# Reshaping a minibinder against a DHHA1 domain-containing protein

The target is a DHHA1 domain-containing protein from Poales.

Target sequence: MWWCHQGLPIMVFSTDEASNKAVIYAGVPADAPNGFKVLDWLTPSIAPLKGKGGGGKNGLAQGQGSDASRVKEAMELATQIASMKLS

Starting binder sequence: EEFFENVERIEVEVDRSDGGWSIDLLVVLRDGSRIRLFAVVFFRSRDDAERIMRAVLDYARRRYLQ

Here is the predicted structure of the unmutated complex.
Amino acid sequence: MWWCHQGLPIMVFSTDEASNKAVIYAGVPADAPNGFKVLDWLTPSIAPLKGKGGGGKNGLAQGQGSDASRVKEAMELATQIASMKLS
Amino acid sequence: EEFFENVERIEVEVDRSDGGWSIDLLVVLRDGSRIRLFAVVFFRSRDDAERIMRAVLDYARRRYLQ
């Protein structure tokens, strides 16, 4: 996956307004400090989307959400959680 | 790297927030359809933000333009 090659924590939300669904991808680099785990980042971040996540191997996770209308709230959570874990 | 005929334009909005940046990427296709991606990136420098922005654009070009 392209985003895992960036060397930085990244979360991408792909939304489909017509179906009100979201697909979320998250990646955390292998050298992330303090055991920053991708599922510990993804799972709380996608709660506003009524989302469920999976994966976690090799720092890669994905999720699905059934309420794409709150994607900006999920992005704010993702930023806050990553900031806390990487500080 | 390759020009893709299906894209009319790509619009990017980047917002600064505490601890990171958010990216709102809109790909407008020639048939009028729209693909919207949102990305949240935690980074410590402007150079990292620019690199990630370029990578998101490249991903959109490859994923949707073939």

All structures and outcomes here are computed rather than measured, with each change in binding reflecting how a structure prediction model rates that variant's interface.

## Trial 1: D48N

The replacement D48N, in the binder's helix, scores level with the starting design. It swaps a negative charge for a neutral amide, but neither version is placed reliably on the target, so there are no contacts to compare. The start remains the running best.

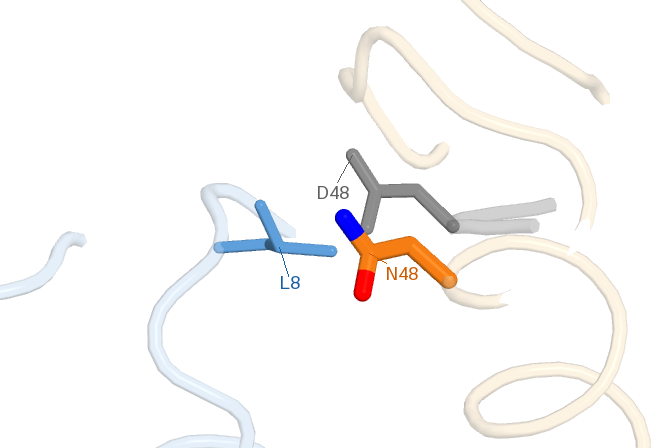
D48N near target L8, with the old side chain gray, the new one orange and target residues blue. Here and below, any dashes link polar atoms that lie close in one sampled model; only those that persist from model to model count as bonds in the text.

## Trial 2: D48E

At the same position, D48E ranks lower than the start. Glutamate keeps the charge and adds one methylene group. With the binding mode still uncertain, no contact explains the drop.

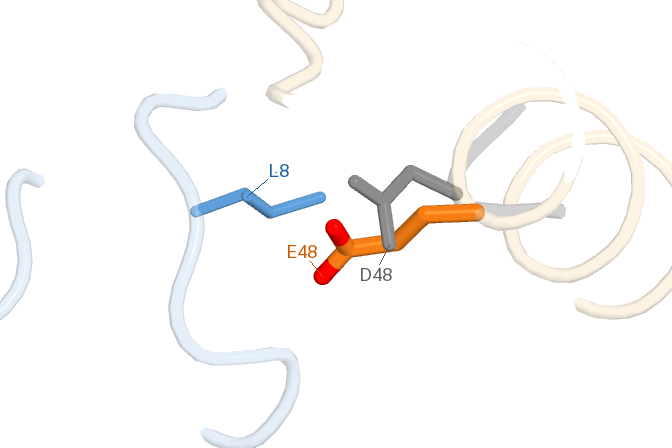
D48E beside target L8.

## Trial 3: V41N

V41N, in the binder's third strand, is expected to hurt. Neither design docks convincingly, though asparagine generally suits a strand less well than the branched, hydrophobic valine, which may contribute.

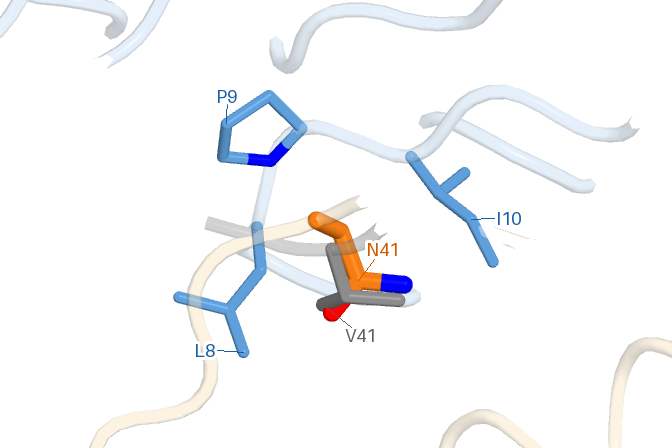
V41N with target L8, P9 and I10.

## Trial 4: D24E

Lengthening an acidic side chain in the binder's second strand with D24E underperforms in silico. The binder's placement remains unresolved, leaving the cause unclear, and the start is retained.

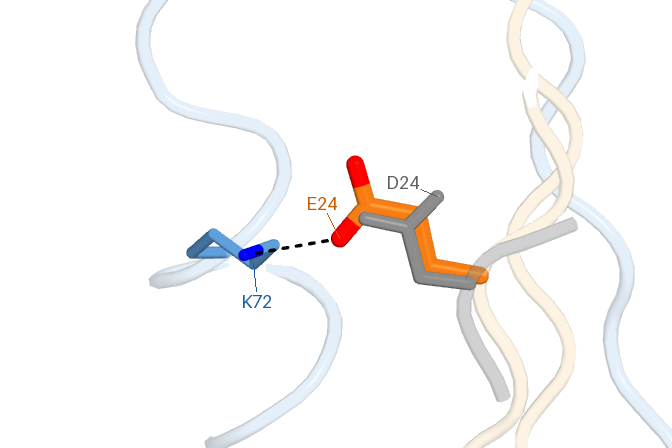
D24E near target K72.

## Trial 5: R62K

R62K, in the binder's helix, ranks about even with the start. Trading one positive side chain for another leaves the docking just as uncertain, and the replacement is not kept.

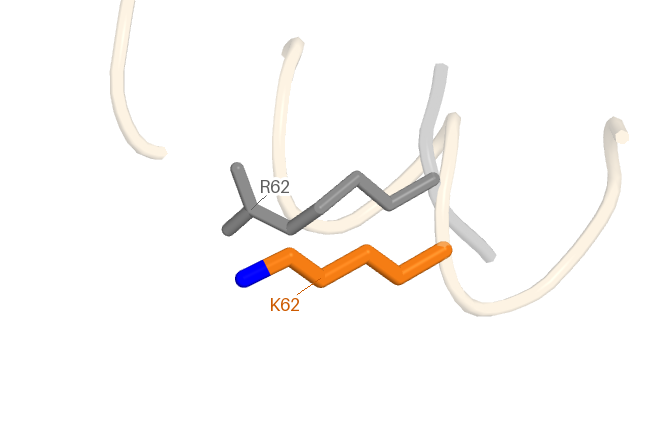
R62K, with the old binder overlaid on the new pose and no target residue close enough to draw.

## Trial 6: I35H

I35H, in the binder's third strand, scores above the start and becomes the running best. The binder now has a credible position on the target, in which H35 only grazes target E17. So light a contact hardly explains the gain, although a polar histidine may suit this acidic neighborhood better than isoleucine.

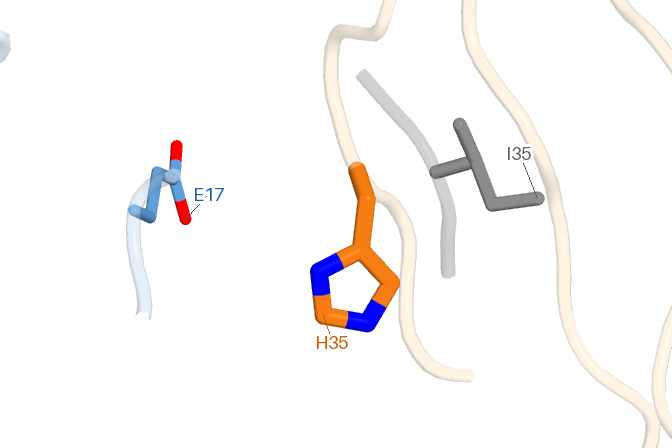
I35H near target E17, with the old binder overlaid on the new pose.

## Trial 7: F42A

F42A, farther along the same strand, is predicted to destabilize the complex. Binder F42 makes only light contact with target L8, P9 and I10, yet cutting it back to alanine makes the docking uncertain again. The ring probably helps seat the strand against this hydrophobic patch, and it stays.

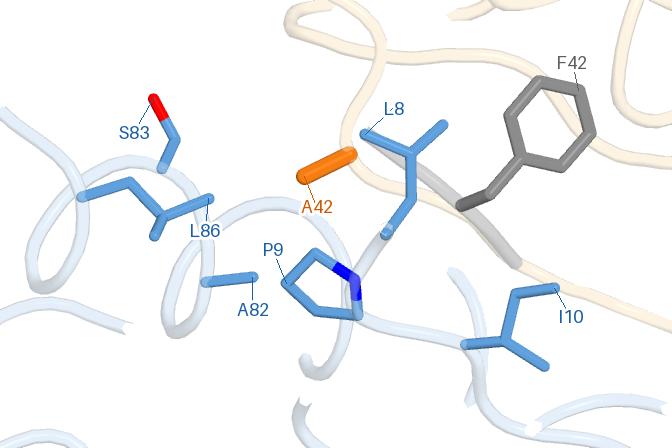
F42A with target L8, P9, I10, A82, S83 and L86.

## Trial 8: V12A, S22W, F43G and V56L

Together, the binder replacements V12A, S22W, F43G and V56L rank far higher, and all join the running best.

In the second strand, S22 only brushed target M75, whereas W22 lies against target K72, M75 and E76 and hydrogen bonds to T79. Tryptophan offers that helix both a broad surface and a hydrogen bond donor. In the binder's helix, L56 keeps valine's contact with target W2 and also reaches target V12. Loop residue G43 gives up phenylalanine's contact with target L86 and merely skims L8. Binder position 12, in the first strand, has no consistent contact before or after.

The pose also shifts. Binder D15 and D24 lose salt bridges to target K72, while binder R36 leaves that lysine's like charge and pairs its backbone with target T15. Binder R34 gains a salt bridge to target E17. No single replacement can be credited.

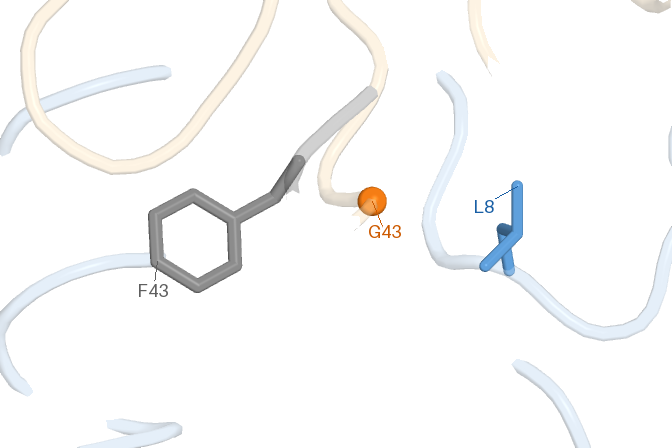
F43G near target L8, with the old binder overlaid on the new pose.

## Trial 9: D24E, L56R, Y59L and Y64F

The combination of D24E, L56R, Y59L and Y64F scores far below the running best. Binder position 24 still only grazes target K72. In the helix, R56 hydrogen bonds to target W2's backbone and contacts W2 and W3, but loses target V12. Binder L59 retains target W2, and F64 newly engages target V12, S14, V23 and Y25.

Meanwhile, binder R34 loses its salt bridge to target E17, and binder D48 leaves target L8. A charge at the hydrophobic position 56 may outweigh the new contacts, but this trial cannot isolate it.

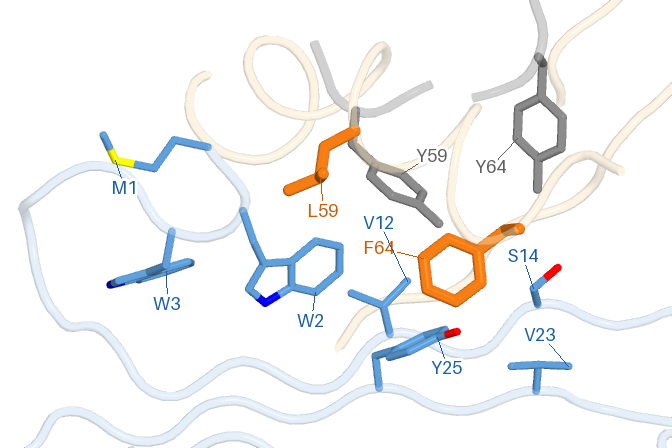
Y64F and Y59L with target M1, W2, W3, V12, S14, V23 and Y25, the old binder overlaid on the new pose.

## Trial 10: W22F, H35R, F38Y and L56I

A variant carrying W22F, H35R, F38Y and L56I underperforms in silico. Binder F22 keeps target M75 and E76 but loses K72 and the hydrogen bond to T79, as expected of a smaller ring with no donor. Binder R35 and I56 make no lasting contacts, while Y38 keeps all of phenylalanine's partners. The salt bridge to target E17 also disappears. Reduced packing at positions 22 and 56 is a plausible but unproven cause.

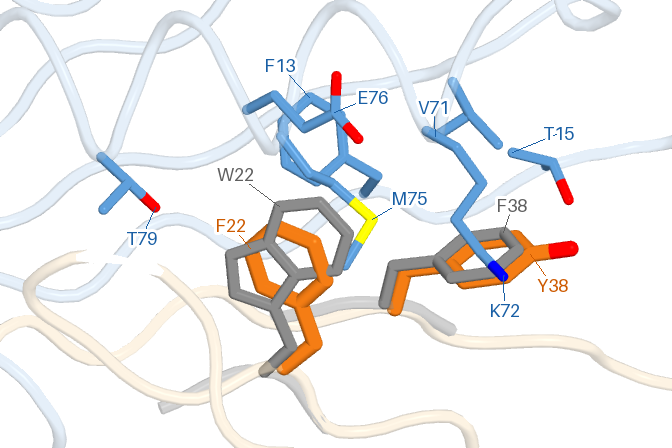
F38Y and W22F with target F13, T15, V71, K72, M75, E76 and T79.

## Trial 11: R34L, A39R, F42L and R51E

R34L, A39R, F42L and R51E are jointly predicted to destabilize the complex greatly. Binder L34 loses arginine's salt bridge and backbone bond to target E17, and E51, in the helix, loses the hydrogen bond to target Q6. Binder L42 rests against target L8 and I10, abandoning P9 and the helix around A82.

In the shifted pose, binder R39 contacts target M75 and bonds to the backbone of F13, previously the partner of binder F38. This suggests that the third strand has slipped out of register.

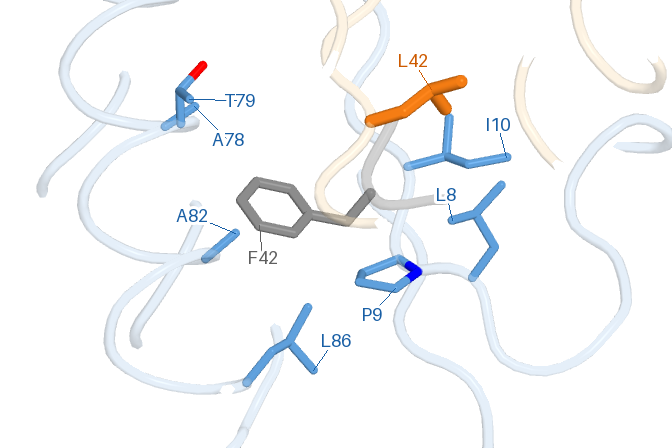
F42L with target L8, P9, I10, A78, T79, A82 and L86.

## Trial 12: R16P

R16P, in the binder's first strand, scores on a par with the running best and is not adopted. Neither residue touches the target consistently. Elsewhere, binder Y59 gains target W3 while binder R34 loses its salt bridge, changes that may offset each other.

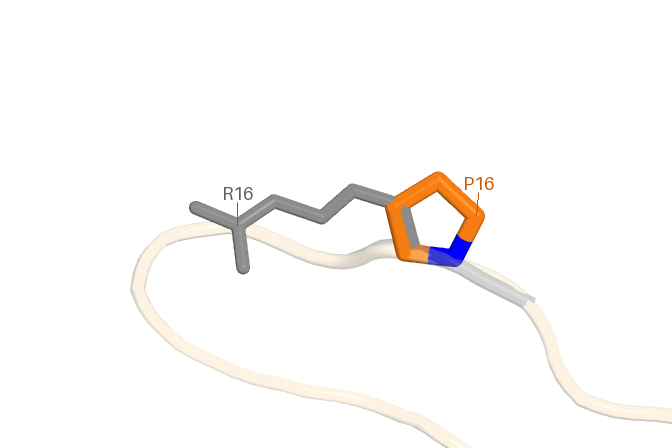
R16P, with no target residue close enough to draw.

## Trial 13: R36K

R36K, in the third strand, leaves the ranking essentially unchanged, so arginine stays. Lysine loses one hydrogen bond to target T15 but preserves the backbone pairing with it, and binder D24 regains a salt bridge to target K72. The backbone appears to do the main work here.

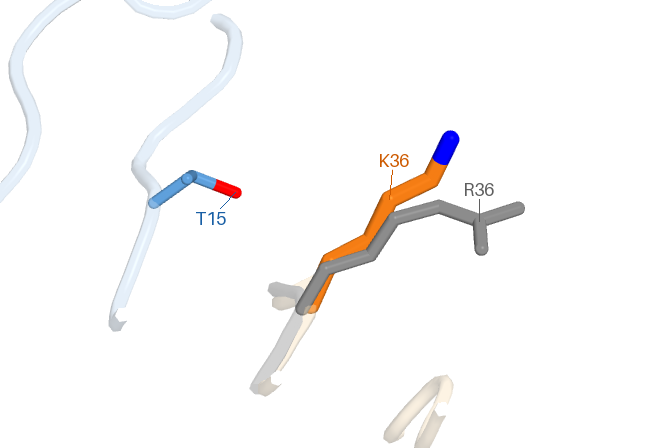
R36K beside target T15.

## Trial 14: R36T, F38L, G43W and Y64E

The set R36T, F38L, G43W and Y64E ranks far lower than the running best. Previously, binder R36 and F38 paired with the backbone of target T15 and F13, while G43 and Y64 made little contact. The variant cannot be placed reliably. Altered strand side chains or a bulky residue in the loop could be responsible, but their effects cannot be separated.

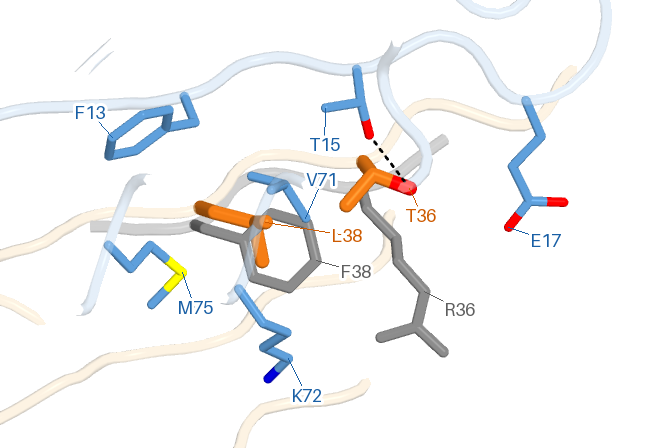
F38L and R36T with target F13, T15, E17, V71, K72 and M75.

## Trial 15: I52R

I52R, in the binder's helix, is expected to hurt severely. Isoleucine nestles among target W2, Q6 and I10, and with arginine the binder loses its defined binding mode. A long, charged side chain probably cannot be accommodated in this largely nonpolar site.

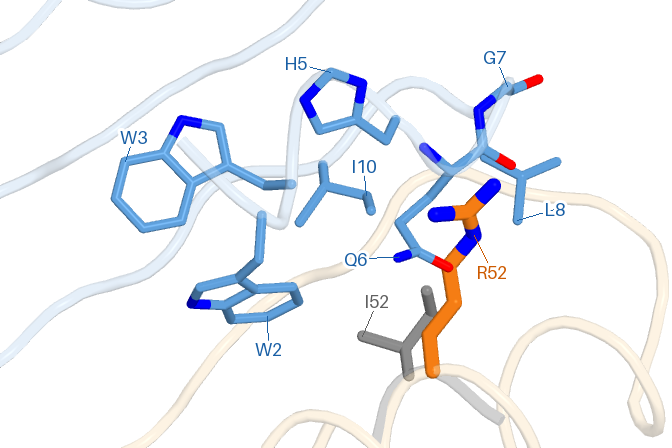
I52R with target W2, W3, H5, Q6, G7, L8 and I10, the variant overlaid on the earlier pose.

## Trial 16: F38H

F38H, in the third strand, scores about the same as the running best and is set aside. Histidine keeps the backbone bond to target F13 and contacts with F13, V71 and M75, but drops T15 and K72. Phenylalanine's full hydrophobic surface seems dispensable.

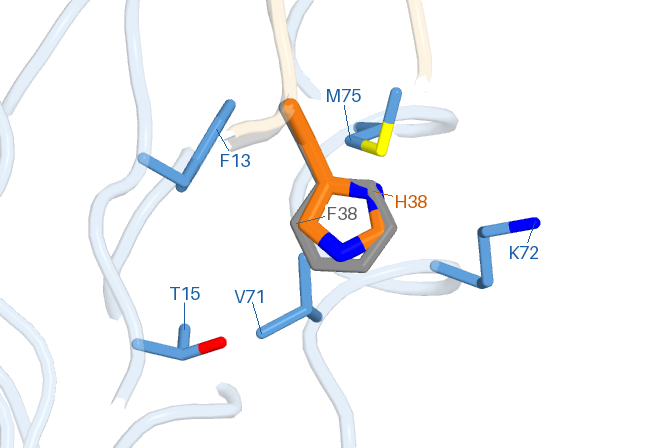
F38H with target F13, T15, V71, K72 and M75.

## Trial 17: F38R

At the same position, F38R outperforms the running best in silico and takes its place. Arginine retains the backbone bond to target F13 and contact with M75, but has fewer packing partners and lies near the like charge of target K72.

These local contacts do not explain the gain. Adjustments elsewhere may contribute: binder H35, A39 and L56 gain target D16, V12 and W3, respectively, although other contacts are lost, including that of binder I52 with target W2.

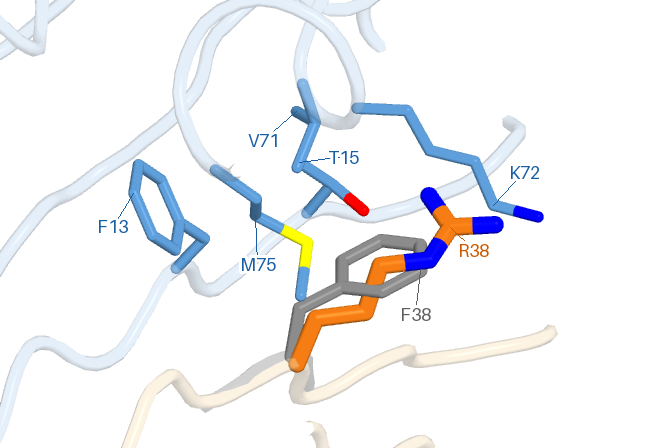
F38R with target F13, T15, V71, K72 and M75.

## Trial 18: R44A

R44A, in the loop after the binder's third strand, is predicted to stabilize the complex and is carried forward. Arginine had no consistent partner, whereas alanine sits against target L8, plausibly a better match for a small nonpolar group. Binder I52 and L56 also pick up target W2, while I52 leaves target Q6 and L8 and binder R51 loses a bond to the Q6 backbone.

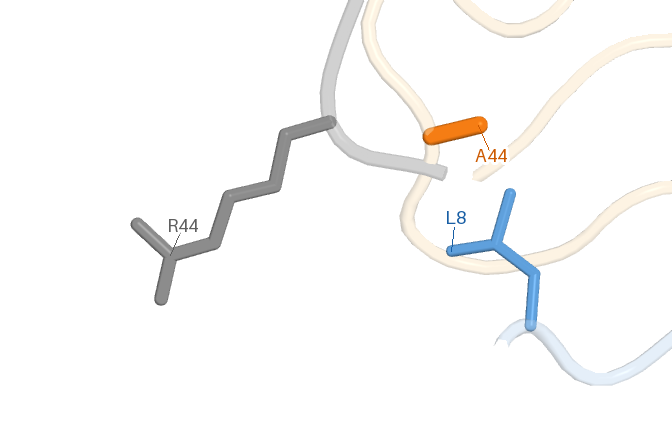
R44A beside target L8.

## Trial 19: S17R

S17R, in the binder's first strand, ranks alongside the running best and is not kept. Both serine and arginine only skim target T79, so the added charge finds no evident partner. Binder F42 gains contact with target T79, while binder A44 loses target L8.

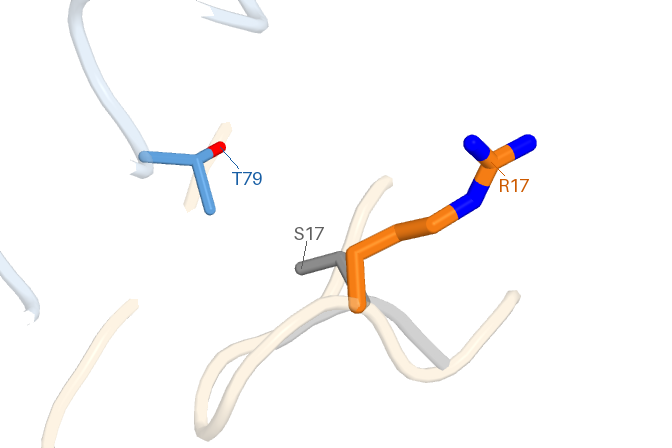
S17R near target T79.

## The resulting design

The overall best comes from trial 18 and carries V12A, S22W, I35H, F38R, F43G, R44A and V56L. It ranks far higher than the start, with a confidently predicted interface.

Final binder sequence: EEFFENVERIEAEVDRSDGGWWIDLLVVLRDGSRHRLRAVVFGASRDDAERIMRALLDYARRRYLQ

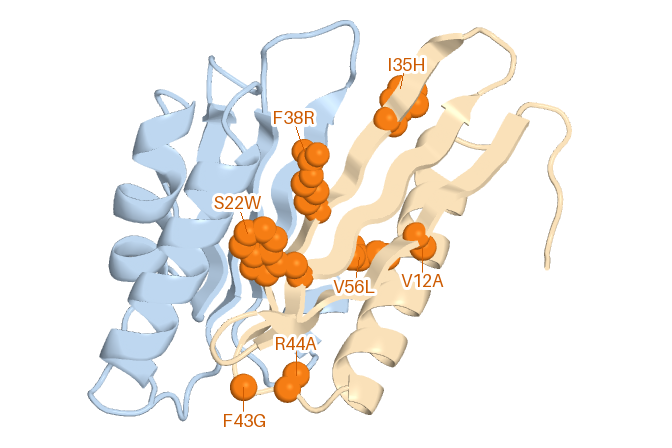
The final complex, with the target pale blue, the binder pale orange and side chains that differ from the start as orange spheres.

## What this target wants from a binder

The predictions favor a strand that pairs with the target's own, with binder residues 34, 36, 38, 40 and 42 bonding to the backbone of target E17, T15, F13, M11 and P9. At one end, binder R34 and H35 offer charged or polar partners to target E17 and D16. At the other, hydrophobic binder V41 covers target L8 and I10, and the F42 ring meets target P9, A82, S83 and L86. The middle is more tolerant: position 36 accepts arginine or lysine, and 38 accepts phenylalanine or histidine but ranks higher with arginine.

Around that strand, the predictions favor nonpolar binder I52, A55 and L56 and aromatic Y59 against target W2, and a small alanine at 44 against target L8. Tryptophan at 22 appears to suit target M75 and T79, though positions 22, 34, 56 and 59 were changed only in combinations.

They disfavor arginine at 52, alanine at 42 and combinations that disturb the strand pairing. Asparagine at 41 and glutamate at 48 also look best avoided, though both were tried only while the binding mode was uncertain.